# Fitting a nanobody to a charged helix on a PTS IIB subunit

A lysine is the most distinctive residue of this site on subunit IIB of a bacterial PTS sugar transporter. It projects from a helix rich in acidic side chains, and the starting nanobody surrounded it with aromatic rings and polar partners.

Target sequence: MKILLICAVGMSTSLIVKKMQEIAPEGIQIKADASSNLNEIIDGYDVVLIGPQIRFRETQIREIAKDKNIAVGLIEPIWYGRLMVKEILEYALDLGKERG

Starting nanobody: QVQLVESGGGLVQAGASLRLSCAASGSISSDDIYSMGWYRQAPGKQRELVAAIRIRYGRINYADSVKGRFTISRDRAKNMVYLQMNSLKPEDTAVYYCNFLYDYGEKLKESWGQGTQVTVSS

A model of the two together, with the target as the first chain:
């Protein structure tokens, strides 16, 4: 399962991804991106997580993802702000399981 | 790793009730469990969520098709999860799988049961 975290630019995103990868089950790949080229970035991912700072892009991201069988979820602000990586990771895994 | 064993499936008529149980074997603390859930797969269909207890972020999720009819619960002391299925319909016919997400050796792990058949005749 491949997980993409789309967030605004910042050190918190890299730390969240690093911490998630440290505890992730075998075979789970996690990456972050802040690029504006969503069509190319989300290709080949199973799950896309939207950072709270870019919530305004949620509709656009969901539209791009719907024809690609990609699960999309918005990270709760408290999870992101408090670096609650276990909750973020569980949420991503749940989205992936419920997609397919 | 943890092994999960489902029980309580069977053949029933529409409108009947069943209660599924799932027991975790092996050494695991209830404090290490992140979520417990039930998923189902009908012939020719993808596996779908039925109900889950999300312990760490404090939610209980149900599929829309089962809301008001099914109830998920757990026994924390026994590391068991239950699914009370009321007002069963033929479309509830599926293999029901138990799923636990838990900490194991500083990694997050996922276990699935073997599945239990539920068949609802009209």
């Amino acid at each position: 399962m491949k997980i993409l975290l789309i967030c605004a630019v910042g050190m918190s995103t890299s730390l969240i991804v690093k911490k998630m990868q440290e505890i992730a089950p075998e075979g789970i790949q996690i990456k972050a991106d802040a690029s504006s080229n969503l069509n190319e970035i989300i290709d080949g991912y199973d799950v896309v997580l939207i950072g709270p700072q870019i919530r305004f892009r949620e509709t656009q991201i969901r539209e791009i993802a719907k024809d690609k069988n990609i699960a999309v979820g918005l990270i709760e602000p408290i999870w992101y702000g408090r670096l609650m990586v276990k909750e973020i990771l569980e949420y991503a895994l749940d989205l992936g399981k419920e997609r397919g | 790793q943890v092994q999960l064993v489902e029980s309580g499936g069977g053949l029933v008529q529409a409108g009947a009730s069943l209660r599924l149980s799932c027991a975790a074997s092996g050494s695991i603390s209830s404090d290490d469990i992140y979520s417990m859930g039930w998923y189902r797969q009908a012939p020719g269909k993808q596996r779908e969520l039925v109900a889950a207890i999300r312990i760490r972020y404090g939610r209980i999720n149900y599929a829309d098709s089962v809301k008001g009819r099914f109830t998920i619960s757990r026994d924390r002391a026994k590391n068991m999860v239950y699914l009370q299925m009321n007002s069963l319909k033929p479309e509830d016919t599926a293999v029901y799988y138990c799923n636990f997400l838990y900490d194991y050796g500083e990694k997050l792990k996922e276990s699935w049961g073997q599945g239990t058949q539920v068949t609802v005749s009209s």

All structures and effects described here were predicted by a structural model, and none was verified by experiment. Residues are numbered sequentially along each chain, without an antibody numbering scheme.

That lysine, Lys97, lay against the binder's framework residues Tyr39 and Trp112, and met Asn99 and Glu110 from its CDR3 loop. The binder's CDR2 arginines paired with the target's Glu76, Glu87, Asp94 and Glu98. Each variant below was made from the best design so far, called the template, and compared with it.

## N99E+L101F

In the binder's CDR3, Asn99 hydrogen-bonded to the target's Lys97, while Leu101 rested on its Glu90 and Leu93. After N99E+L101F, the binder was predicted to hold the target more loosely than the template did.

Glu99 formed a salt bridge with Lys97, and Phe101 lay against Leu93 and Lys97, away from Glu90. The ring may have fitted poorly, or the new charge may have been costly to shield from water.

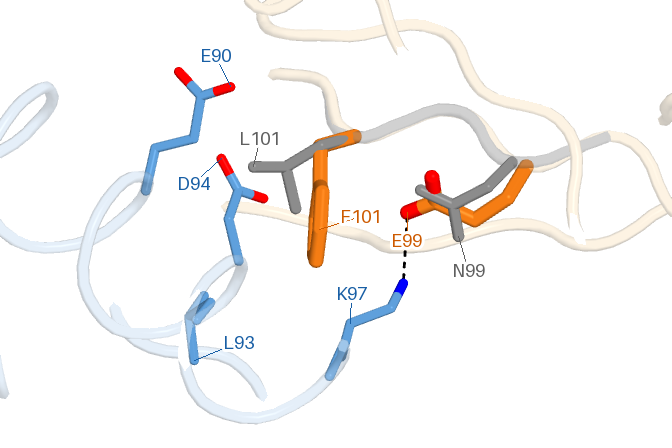
N99E+L101F beside target Glu90, Leu93, Asp94 and Lys97, with old side chains in gray, new ones in orange and target residues in blue. These views use one predicted model apiece and draw its polar contacts as dashes; a bond that most other predictions lack is treated as absent in the text.

## R59D

Arg59 in CDR2 formed a salt bridge with the target's Glu76. Owing to R59D, the modelled complex weakened greatly.

The variant could not be placed reliably on the target. Reversing the charge probably turned an attraction to Glu76 into a repulsion.

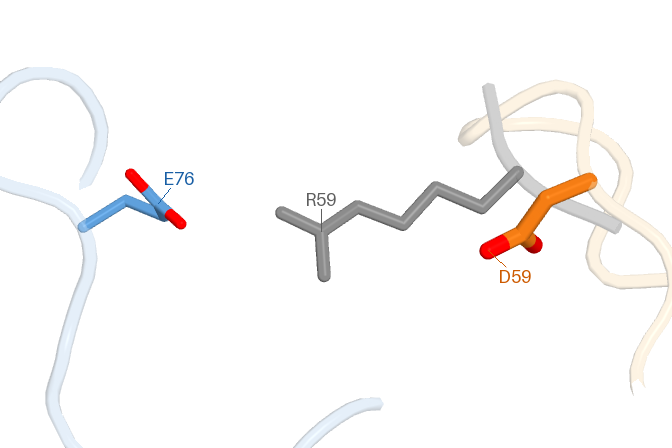
R59D and the target's Glu76.

## S35A

Ser35 in CDR1 only grazed the target's Glu90. For the S35A variant, which lacked the hydroxyl, the interface was predicted to bind worse.

No dependable binding arrangement emerged, and so faint an original contact does not explain the loss.

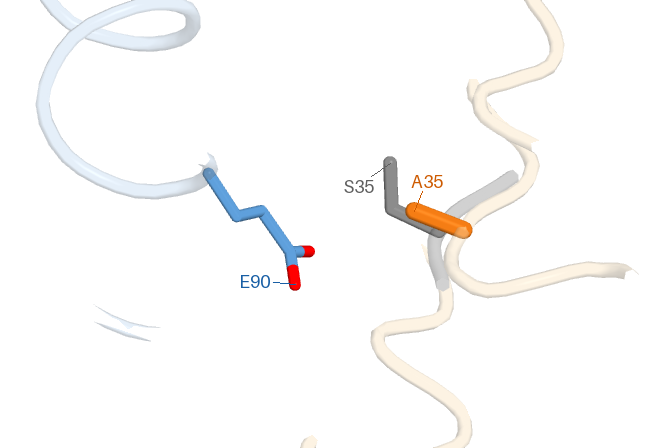
S35A near the target's Glu90.

## S35T

Threonine kept the hydroxyl of the binder's Ser35, at the fringe of target Glu90, and added a methyl group. The S35T variant was expected to bind less strongly than the template.

Its position on the target was uncertain. A hydroxyl alone was apparently not enough, perhaps because there was little room for a branched side chain.

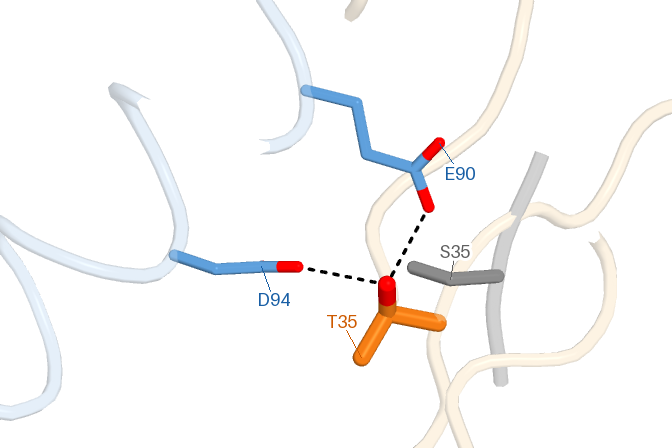
S35T with the target's Glu90 and Asp94.

## S35K+R54H

This variant replaced the binder's Ser35, near target Glu90, and its CDR2 Arg54, which made salt bridges to Asp94 and Glu98. Predicted affinity declined from that of the template.

The new contacts could not be trusted. Histidine is shorter than arginine and mostly uncharged, so it probably gave up the bridges, though Lys35 may also have contributed.

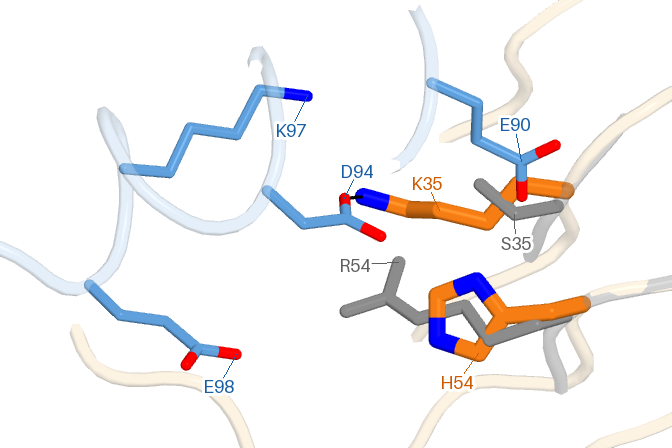
S35K+R54H among the target's Glu90, Asp94, Lys97 and Glu98.

## S35D

Here an acid replaced the binder's Ser35, which had brushed target Glu90. The computed effect on binding was unfavorable.

Again the model found no clear placement. Repulsion from Glu90 is plausible, but neutral replacements also lost ground, suggesting that serine's particular size and hydrogen bonding suited this spot.

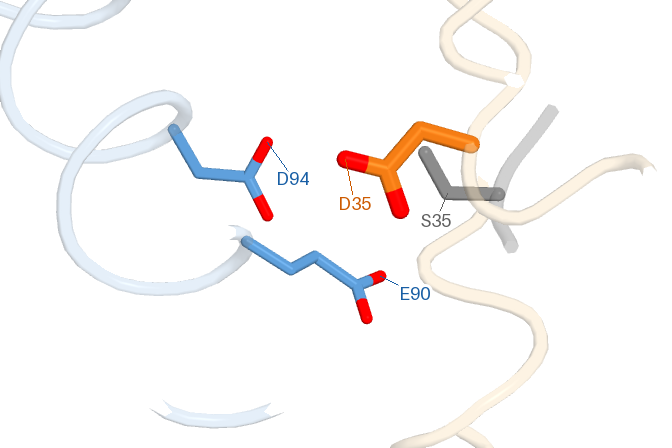
S35D alongside the target's Glu90 and Asp94.

## Y34E+L101M

Tyr34 in CDR1 lay against the target's Lys86 and Glu90, and the binder's Leu101 against Glu90 and Leu93. After Y34E+L101M, the binder was predicted to hold on about as tightly as the template, which remained the starting nanobody.

Met101 preserved leucine's contacts, while Glu34 sat near the like-charged Glu90. The binder's Arg56 switched its salt bridge from Glu87 to Glu90, which may have offset that repulsion.

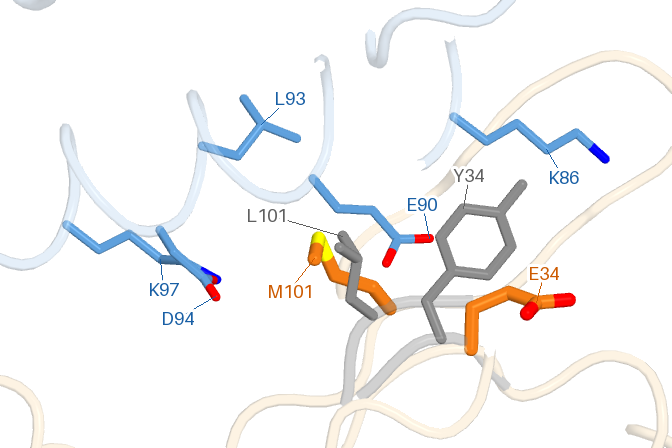
Y34E+L101M with the target's Lys86, Glu90, Leu93, Asp94 and Lys97.

## E110D

Glu110 in CDR3 leaned on the target's Lys97 and formed a salt bridge with it. Owing to E110D, which shortened the side chain by one carbon, the modelled complex strengthened, and this variant became the template.

Asp110 kept the bridge and now rested against the target's Pro25. Elsewhere, the binder's Arg56 gained a bridge to Glu90, although its Tyr57 lost a hydrogen bond to Asp94. The shorter acid may have let CDR3 settle more snugly without giving up the charge pair.

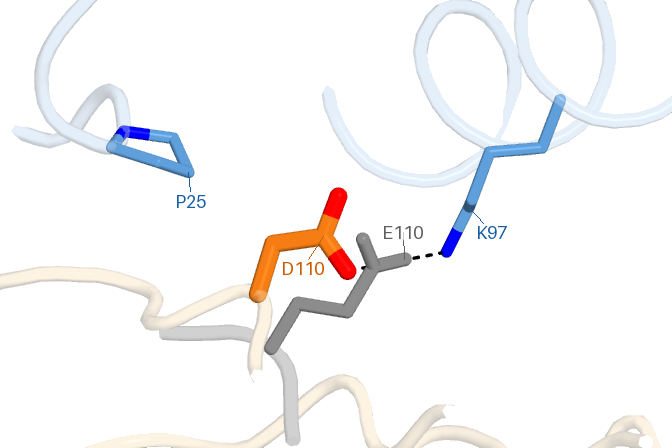
E110D with the target's Pro25 and Lys97.

## Y57V

The ring of Tyr57 in CDR2 lay against the target's Trp79 and Glu90. For the Y57V variant, predicted binding was worse than for the new template.

Val57 hardly reached Trp79, and the binder's Arg56 lost its bridge to Glu90. Valine was probably too short to replace the ring's broad contact.

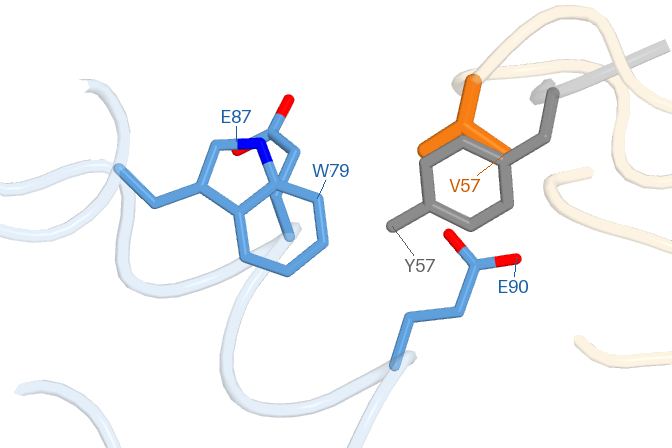
Y57V near the target's Trp79, Glu87 and Glu90.

## Y57K+L101P

The binder's Tyr57 touched target Trp79 and Glu90, and its Leu101 touched Glu90 and Leu93. The Y57K+L101P variant was expected to bind far less strongly.

No reliable complex was obtained. Proline restricts the backbone and could have distorted CDR3, while lysine removed an aromatic surface, but their effects cannot be separated.

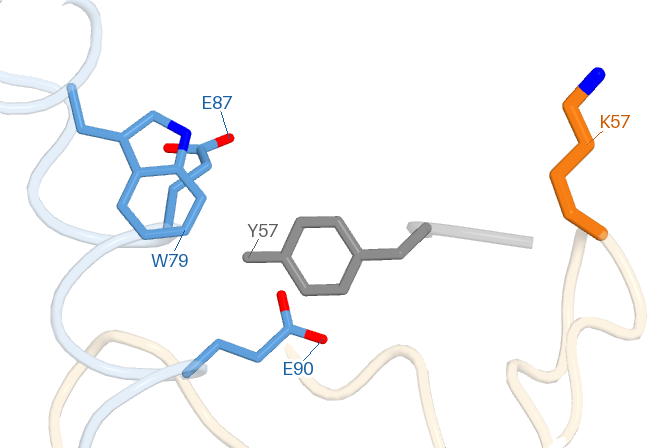
Y57K, with the variant laid onto the earlier design's pose, beside target Trp79, Glu87 and Glu90.

## R56K+D103H

Arg56 in CDR2 bridged to the target's Glu87 and Glu90, and Asp103 in CDR3 to its Lys86. With R56K+D103H, predicted affinity fell far below the template's.

The binding geometry was unresolved. Lysine keeps the charge but spans neighboring acids less readily than arginine, and histidine offers Lys86 no negative charge, so either change could have hurt.

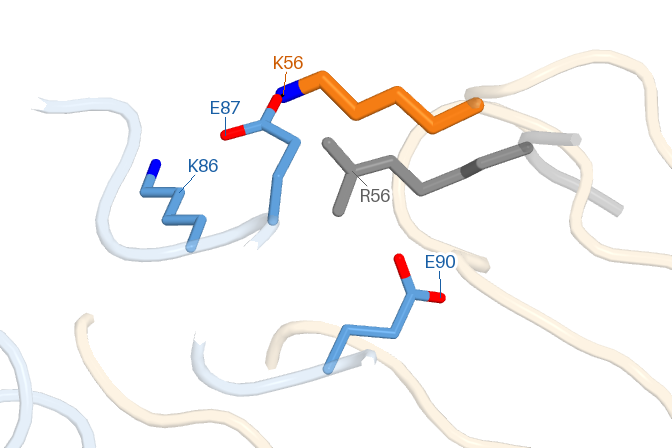
R56K with the target's Lys86, Glu87 and Glu90.

## L101V

This change shortened the binder's Leu101, which sat on target Glu90 and Leu93. Its effect on binding was computed to be unfavorable.

Val101 lost Leu93 and only skimmed Glu90 and Lys97. New polar contacts from the binder's Ser35 and Arg59 did not make up the difference. Reach seems to matter here, since the longer methionine had retained leucine's contacts.

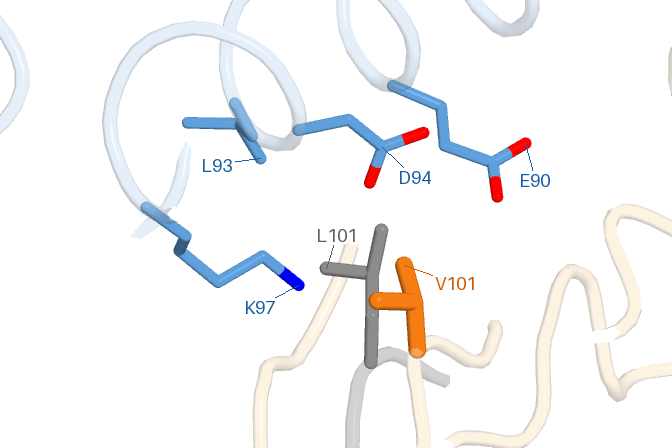
L101V beside the target's Glu90, Leu93, Asp94 and Lys97.

## D103S+L108A

In CDR3, Asp103 paired with the target's Lys86, while Leu108 nestled against its Pro25 and Leu89 and shared a backbone hydrogen bond with Ile23. After D103S+L108A, the binder was predicted to hold on far more loosely.

The model could not settle on a placement. Removing a salt bridge and a hydrophobic anchor together probably left the loop with little grip.

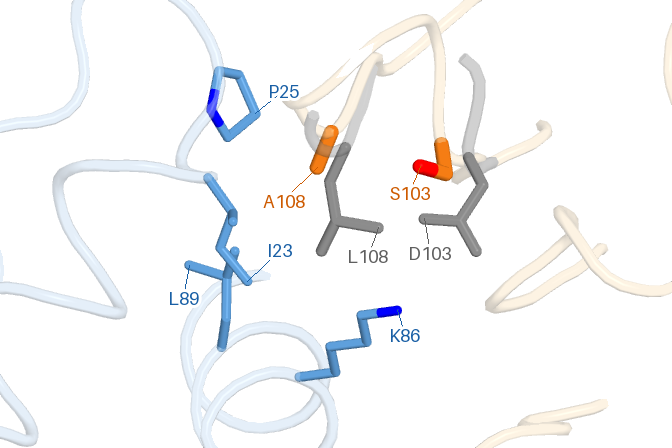
D103S+L108A with the target's Ile23, Pro25, Lys86 and Leu89.

## Y34Q+L108S

The binder's Tyr34 rested on target Glu90 in this template, and its Leu108 on Pro25 and Leu89. Owing to Y34Q+L108S, the modelled complex weakened sharply.

There were no trustworthy new contacts to inspect. Small, polar serine is a poor match for a hydrophobic patch, though Leu108 was never changed alone and Gln34 may share the blame.

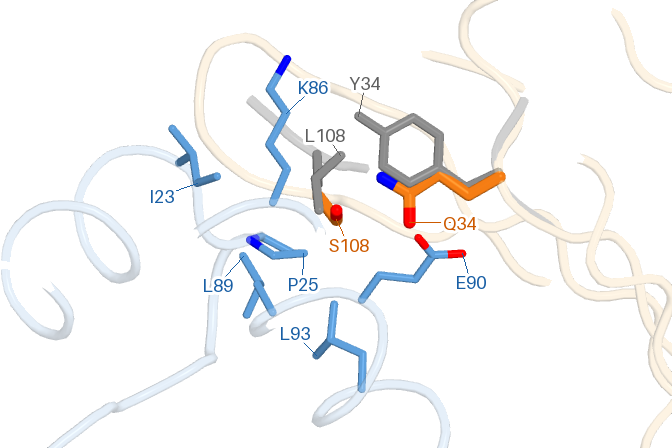
Y34Q+L108S laid onto the earlier design's pose, with target Ile23, Pro25, Lys86, Leu89, Glu90 and Leu93.

## Y34D

Aspartate replaced the binder's Tyr34 where its ring met target Glu90. For the Y34D variant, the interface was predicted to bind worse.

Asp34 made only marginal contact with Glu90. A short acid probably sacrificed the ring's packing while bringing no attraction to an acidic neighbor.

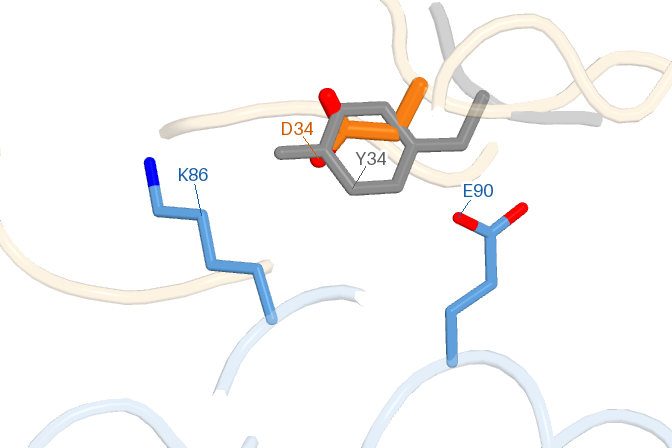
Y34D near the target's Lys86 and Glu90.

## Y34R+Y57V

This variant replaced the binder's Tyr34, which touched target Glu90, and its Tyr57, which touched Trp79 and Glu90. It was expected to bind more strongly than the template, and took its place.

Arg34 formed a salt bridge with Glu90 and lay along both Glu90 and Lys86, despite the latter's like charge. The binder's Leu108 and Gly105 backbone also gained contact with Lys86. Val57 had no steady partner, and Arg56 lost its bridge to Glu90. Because Y57V alone had been unfavorable on the same template, the gain most likely came from Arg34.

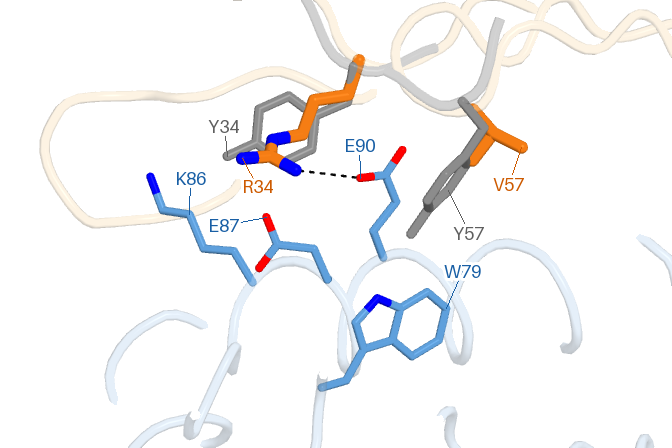
Y34R+Y57V with the target's Trp79, Lys86, Glu87 and Glu90.

## What this target wants from a binder

The best design overall carried Y34R+Y57V+E110D. It was predicted to bind far better than the starting nanobody, with moderate confidence in its modelled interface.

Final nanobody: QVQLVESGGGLVQAGASLRLSCAASGSISSDDIRSMGWYRQAPGKQRELVAAIRIRVGRINYADSVKGRFTISRDRAKNMVYLQMNSLKPEDTAVYYCNFLYDYGEKLKDSWGQGTQVTVSS

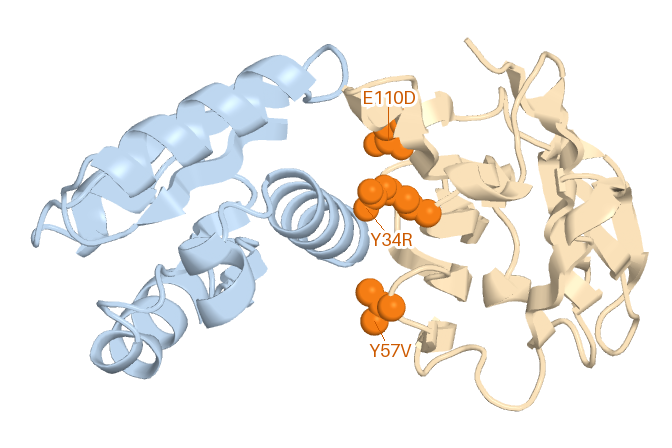
The whole final complex, with the target in pale blue, the binder in pale orange and the side chains changed by Y34R+Y57V+E110D as orange spheres.

The predictions favored long, positive side chains facing the target's acids: arginine at binder position 34 for Glu90, and at 54 for Asp94 and Glu98. Around the target's Lys97, they favored aspartate over glutamate at position 110, alongside the retained Asn99, Tyr39 and Trp112. Asp103 supplied the opposite charge for the target's Lys86.

The best design also kept leucine at 101, reaching the helix, and at 108, covering target Pro25 and Leu89. Support for binder positions 54, 56, 99, 103 and 108 is less direct, since they were changed only in pairs.

The predictions argued against aspartate at 34 or 59, every tested replacement of Ser35, and shortening Leu101. Trading Tyr57 for valine came out ahead only alongside Arg34. Above all, they disfavored variants that stripped CDR3 of Asp103 or Leu108, or reversed the charge of Arg59.